The target was a regulatory protein, ArsR, from Bacillota.

Target sequence: MIIINNKDINKLSELFQLLAEKNRLKILFALEAEPLSVTEITKVTELSQPLVSFHLKALNEAGLIEKFRKSSFVFNKLSDKNLLFLIKSFINFSDGEFEKKENKSDSTFPFPPFCPPWK

Starting minibinder sequence: SIEGMSKDEIAEIILNIEQKLEEEGKMSEEDEEKVERMAEKLLAGRISSEEAIRRFIELVIEVLSQ

Here is the predicted structure of the unmutated complex.
Amino acid sequence: MIIINNKDINKLSELFQLLAEKNRLKILFALEAEPLSVTEITKVTELSQPLVSFHLKALNEAGLIEKFRKSSFVFNKLSDKNLLFLIKSFINFSDGEFEKKENKSDSTFPFPPFCPPWK
Amino acid sequence: SIEGMSKDEIAEIILNIEQKLEEEGKMSEEDEEKVERMAEKLLAGRISSEEAIRRFIELVIEVLSQ
């Protein structure tokens, strides 16, 4: 069993701060299907090239993406696609907190107090 | 006081100028790291747009005075 220490907490905090930037999330999800060049990322995300390059550098330094050269072009890819799987599971957790309860409207409780009309 | 400009737009301007200075050979690696940390703080909301611009102008003045 591994005990979480302050170093682990700091590491997680830094990771979550990195991922909290919405444009970085857009870039990470843009890379889900295939590696992309900076130009392709700017097109898909509608972000400027300087801003994309800035975020890609930060993601690369954190080890979340890798660069590789193919022919004369540089491409970016996810270091591990499991990252996006984990990020997506946070969406389900958040939806559980913000979604309205449907049990009242979808309740098959057959007997509302005043359904006067007809049976 | 930066009317009508988002933090993304301000960061873009700062990074464009930094990139141009870098291409002209005027930025050390240490200077680039300072700009990047400043842009990170701005986009994370840890400093205001006004503070980011003030710090960037000070850095550019220092860089150009060398």

All structures and effects described here came from computer prediction, and none was confirmed by experiment.

## Mutant 1: A11S+E40R+L43M

Together, these binder substitutions were predicted to be harmful. In the starting design, A11 on helix 1 grazed target L51, while on helix 2, E40 formed a salt bridge with target R24 and L43 lay against target F54. The mutant had no reliable docked model. Arginine opposite R24 could have turned attraction into repulsion, but no single substitution could be blamed. The starting design remained the baseline.

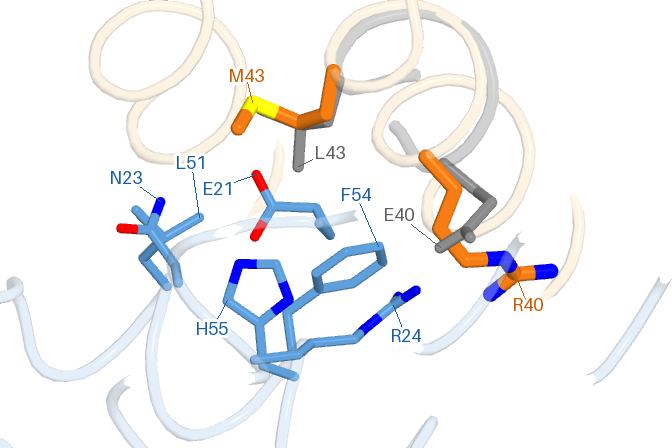
L43M and E40R overlaid on the earlier pose near target R24 and F54, with old side chains gray, new ones orange and target residues blue. Dashes in these pictures mark polar contacts in a single prediction; a bond that most other predictions lack is treated as absent in the text.

## Mutant 2: E12D+A39V+L43F

Predicted affinity rose with this combination. On helix 1, D12 kept the hydrogen bond to target S48 but gave up the packing that E12 had made there. On helix 2, V39 touched target F54 as alanine had. Whereas L43 had reached only F54, F43 also met target E21, L51 and H55. A broad aromatic ring plausibly covered this surface more fully, although the substitutions were not tested separately. The mutant became the baseline.

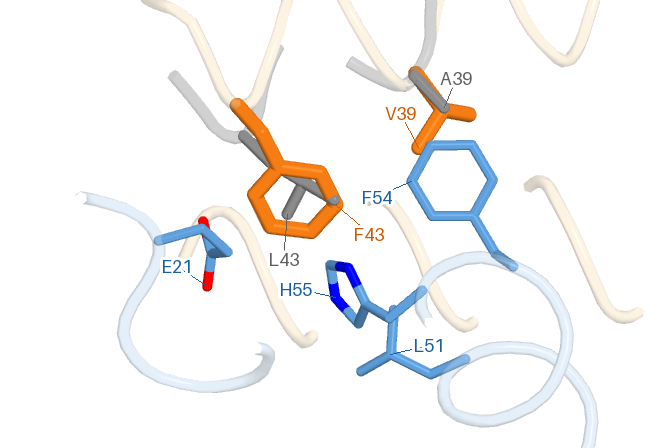
L43F and A39V with target E21, L51, F54 and H55.

## Mutant 3: E40V

E40V weakened predicted binding. The baseline's glutamate paired with target R24, whereas the valine mutant could not be placed with confidence. Short, branched valine may have given up the salt bridge without reaching far enough to make a useful contact in return. It is also poorly suited to a helix.

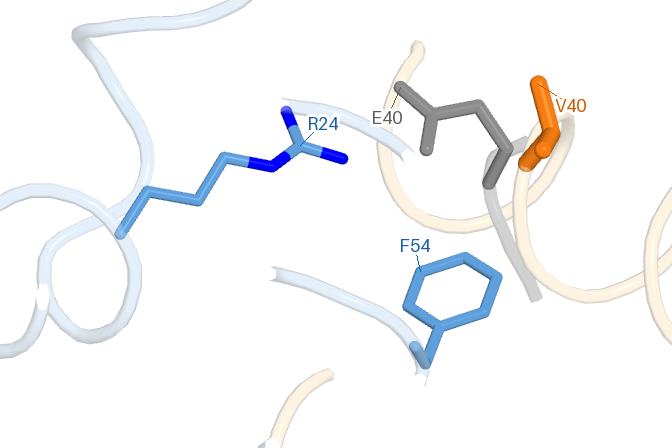
E40V with target R24 and F54.

## Mutant 4: E3F+V39A+F43L

This set was predicted to be strongly deleterious and left the binding mode uncertain. E3, in a binder loop, had made no lasting contact with the target. The other substitutions restored the smaller starting residues beside target F54, removing the ring that had also reached E21, L51 and H55. Lost packing was a likely cause, though an effect of F3 could not be excluded.

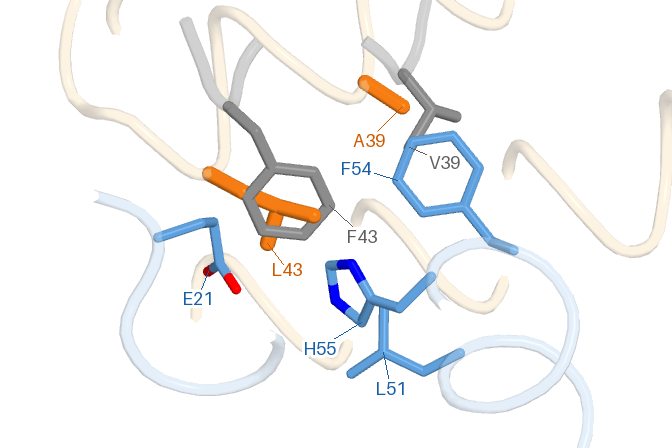
F43L and V39A beside target E21, L51, F54 and H55.

## Mutant 5: L15F

Predicted affinity fell with L15F. Leucine on helix 1 had nestled against target P50, L51 and F54, but phenylalanine kept only P50 and F54. Elsewhere, binder E36 no longer lay near the like charge of target E61. Since both residues at position 15 were hydrophobic, shape probably mattered, with the flat ring fitting less well than branched leucine.

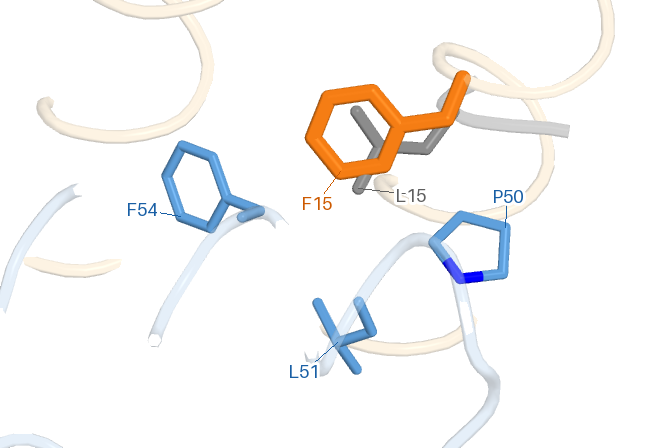
L15F with target P50, L51 and F54.

## Mutant 6: V39L

V39L was predicted to be neutral. Leucine rested on target F54 just as valine had, and neighboring binder E40 gained a contact with the same ring. The position apparently had room for a slightly longer aliphatic side chain but offered no clear reward for it. The baseline kept V39.

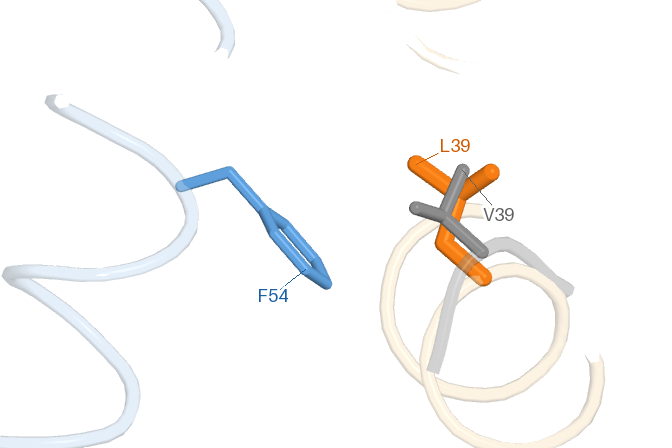
V39L next to target F54.

## Mutant 7: E36K

The charge reversal E36K was predicted to be harmful. On helix 2, E36 had packed against target K57 and formed a salt bridge with it, while lying near the negative charge of target E61. Lysine paired with E61 instead and lost K57, and binder E40 came into contact with target F54. The new ion pair seemingly did not compensate for losing the contact with K57.

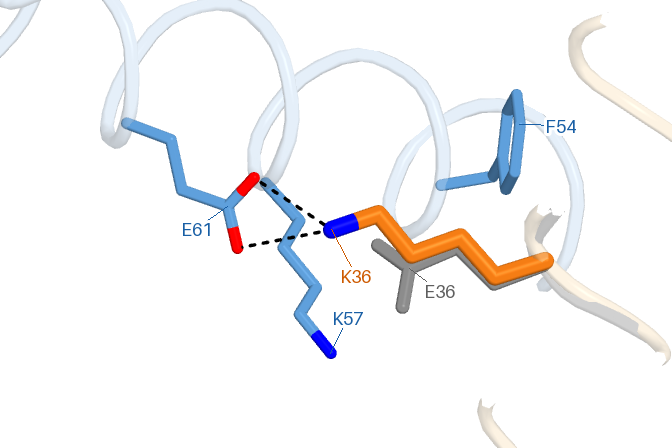
E36K with target F54, K57 and E61.

## Mutant 8: V39W

Predicted binding was much weaker with V39W. Valine had sat against target F54, but no dependable arrangement of the complex emerged with tryptophan. A space that accepted valine or leucine was probably too tight for the large, rigid indole ring.

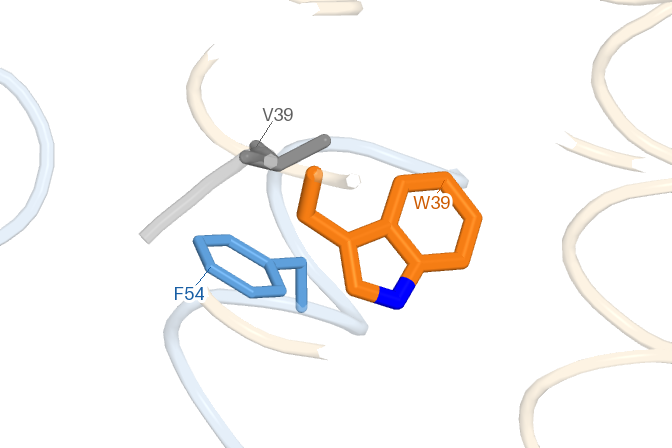
V39W beside target F54.

## Mutant 9: L15R

L15R caused a steep fall in predicted affinity. Leucine's contacts with target P50, L51 and F54 gave way to an uncertain docking. These target residues are all nonpolar, so a long, charged arginine would likely have shed water without finding a partner for its charge.

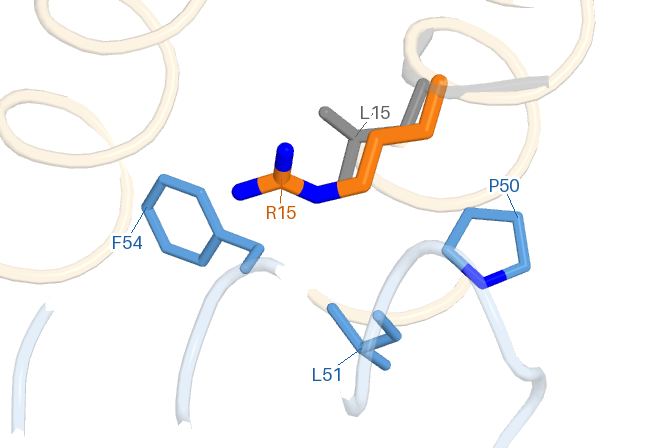
L15R superimposed on the earlier pose, with target P50, L51 and F54.

## Mutant 10: E36R

E36R was predicted to be harmless, but no improvement. Arginine lost glutamate's salt bridge and placed a positive charge near target K57, yet it still packed against that residue and also reached target F54. The added packing may have offset the poorer electrostatics. Set beside E36K, this suggested that the surface covered mattered more here than the sign of the charge. The baseline kept E36.

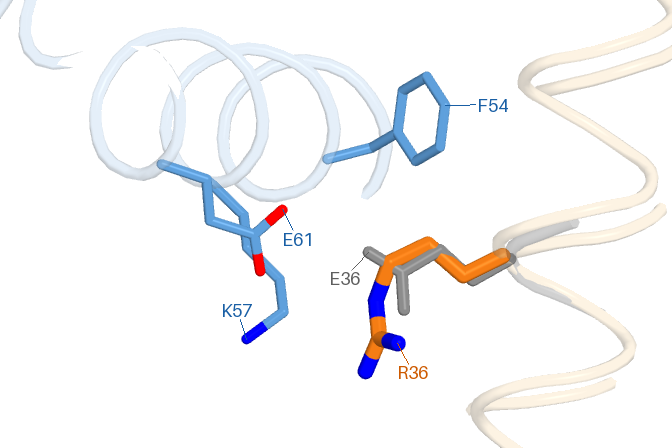
E36R with target F54, K57 and E61.

## Mutant 11: D8H

Binding was predicted to be weaker with D8H. Near the start of helix 1, D8 had made a hydrogen bond to target N23 and touched L51, despite the nearby negative charge of target E21. Histidine removed that like charge, but the mutant lacked a trustworthy bound structure. The compact aspartate and its hydrogen bond were perhaps worth more than the repulsion cost.

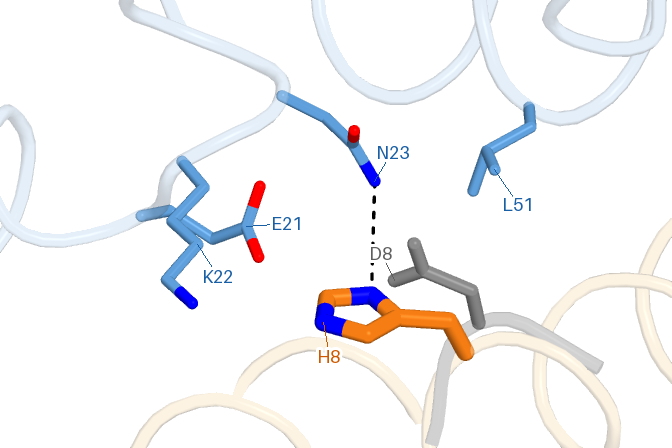
D8H among target E21, K22, N23 and L51.

## Mutant 12: A11R

A11R was predicted to be very harmful. Alanine had only brushed target L51, and with arginine the binder found no well-defined position. The light contact probably concealed a tight space, where a long, charged side chain would crowd the target's nonpolar surface.

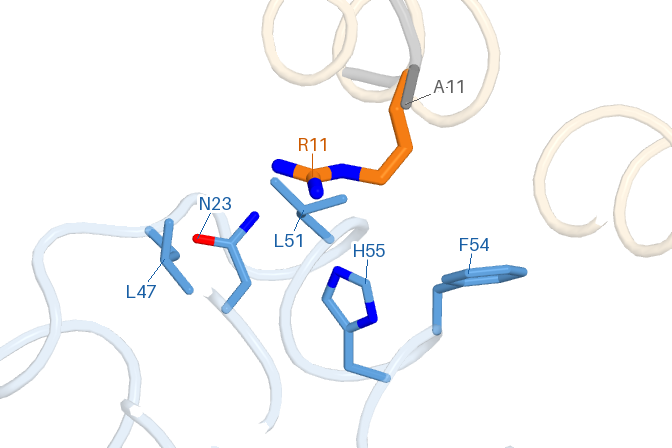
A11R overlaid on the earlier pose near target N23, L47, L51, F54 and H55.

## Mutant 13: F43W

Predicted affinity dropped sharply with F43W. Phenylalanine had fitted among target E21, L51, F54 and H55, whereas the tryptophan mutant could not be docked reliably. Aromatic character alone was therefore insufficient, and the wider indole may have exceeded the available room.

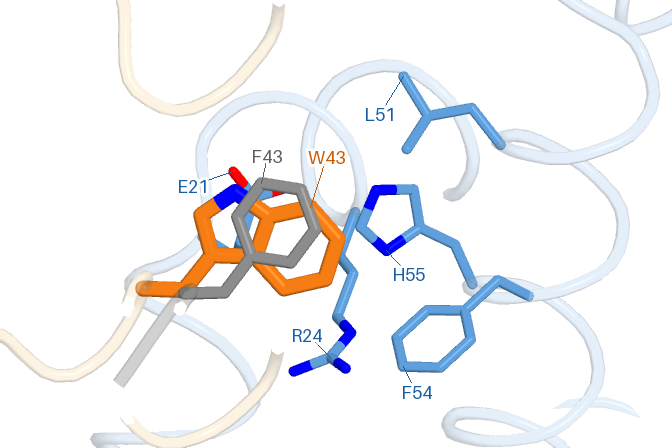
F43W with target E21, R24, L51, F54 and H55.

## Mutant 14: E36F

E36F was predicted to be highly beneficial. In place of glutamate's salt bridge to target K57 and its unfavorable proximity to E61, phenylalanine lay across target F54, K57 and A58. New salt bridges also appeared from binder E33 to target K57 and from binder R37 to target E61, although E33 now sat near the like charge of E61. The ring probably extended the hydrophobic interface while its neighbors took over the charge pairing. This mutant became the baseline.

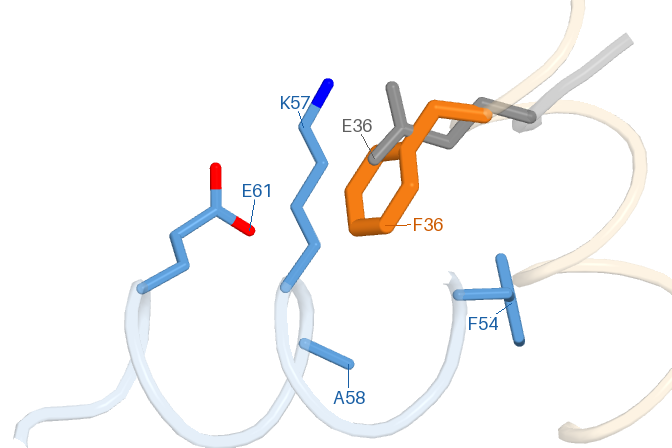
E36F with target F54, K57, A58 and E61.

## Mutant 15: E33K

E33K made predicted binding far weaker. Glutamate on helix 2 had paired with target K57, but lysine made no persistent contact with the target. The salt bridge between binder R37 and target E61 also disappeared, while binder F36 gained packing against E61. A positive charge facing K57 probably disrupted the ion pairs around the new ring.

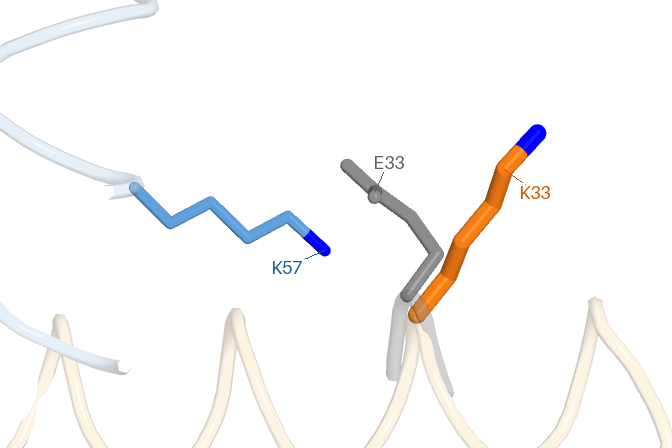
E33K near target K57.

## Mutant 16: D12H+L15W+R37H

The combination was predicted to be severely deleterious. In the baseline, D12 made a hydrogen bond to target S48, L15 contacted target P50, L51 and F54, and R37 paired with target E61. The mutant yielded no credible complex. Tryptophan was a reasonable suspect, since even phenylalanine had fared worse than leucine at position 15, but either histidine could have contributed.

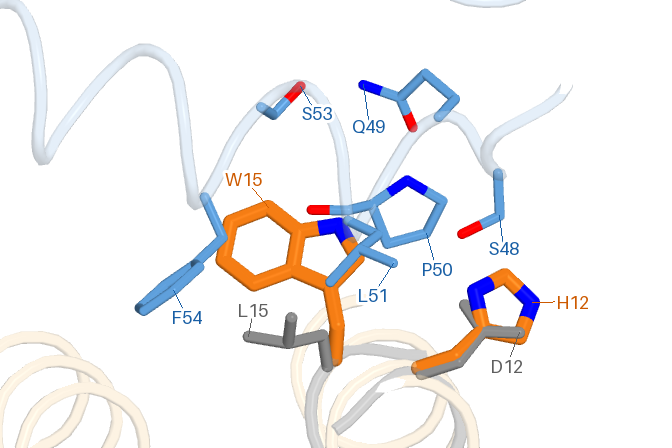
L15W and D12H laid over the earlier pose near target S48, P50, L51 and F54.

## Mutant 17: F43M

F43M lowered predicted affinity. Methionine kept the contact with target F54 but lost those with E21, L51 and H55. Binder D8 also lost its packing against target L51, while binder E40 gained a contact with F54. With methionine apparently too slender and tryptophan too large, phenylalanine seemed the closest match to this site.

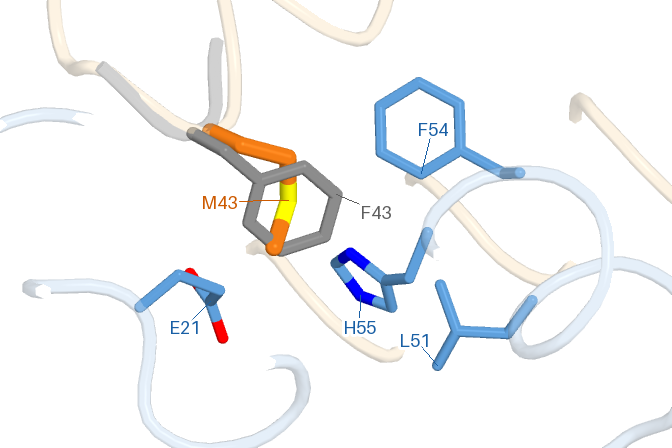
F43M with target E21, L51, F54 and H55.

## Mutant 18: E40M

E40M was predicted to be helpful. Methionine surrendered the salt bridge to target R24 and settled against target F54 and A58, the surface that binder F36 also covered. Its long, flexible side chain could plausibly reach nonpolar surface that valine could not, although valine had been tested before F36 was present. The mutant became the baseline.

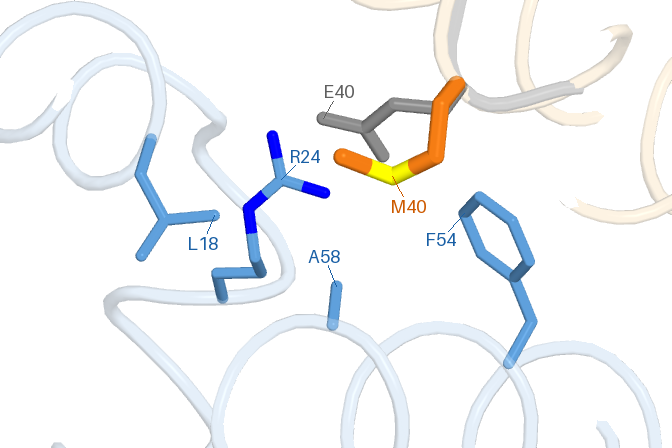
E40M with target L18, R24, F54 and A58.

## Mutant 19: E33R

Predicted binding weakened with E33R. Like lysine, arginine lost the salt bridge to target K57 and formed no stable contact of its own. A hydrogen bond appeared elsewhere, between binder R46 and target Q17, but evidently did not make up the loss. Both positive replacements thus pointed to a preference for an acidic residue opposite K57, and the baseline kept E33.

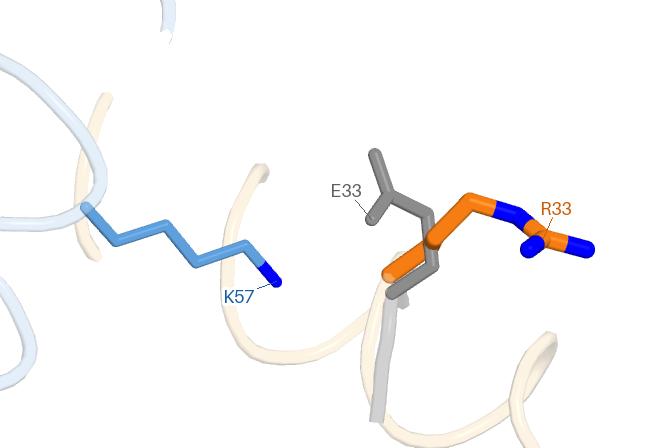
E33R beside target K57.

## The final design and the target's preferences

The best design was mutant 18, which carried E12D+E36F+A39V+E40M+L43F. Its interface was modelled with confidence, and its predicted binding was far stronger than that of the starting design.

Final sequence: SIEGMSKDEIADIILNIEQKLEEEGKMSEEDEEKVFRMVMKLFAGRISSEEAIRRFIELVIEVLSQ

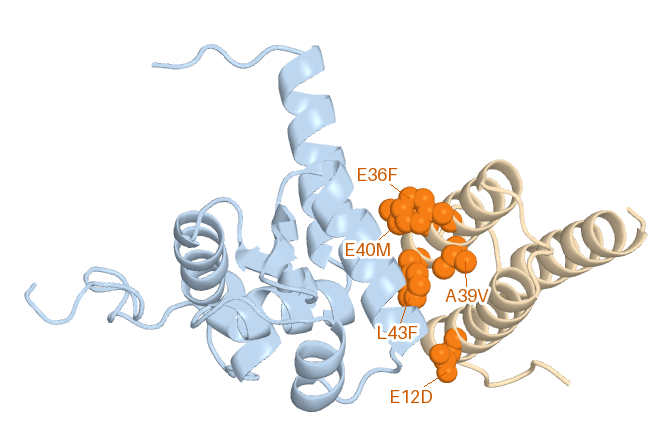
The final complex, with the target pale blue, the binder pale orange and side chains that differ from the start shown as orange spheres.

The predictions favored a closely fitted hydrophobic surface around target F54, built from binder positions 15, 36, 39, 40 and 43. Leucine suited position 15, against target P50 and L51. Phenylalanine suited position 36, over target K57 and A58, and position 43, among target E21, L51 and H55. Position 39 accepted valine or leucine, while position 40 did best with methionine, which reached target A58.

Around this core, the predictions favored glutamate at binder position 33 to pair with target K57, aspartate at 8 to hydrogen-bond with target N23, and a small residue at 11. The final model also held hydrogen bonds from binder D12 to target S48 and from binder Q19 to target Q49, though neither was tested alone.

The predictions disfavored tryptophan at 39 or 43, methionine at 43, phenylalanine at 15, arginine at 11 or 15, histidine at 8, valine at 40 and a positive charge at 33. Salt bridges beside target F54 proved worth trading for packing at positions 36 and 40, but only when the new side chain had a suitable shape and reach.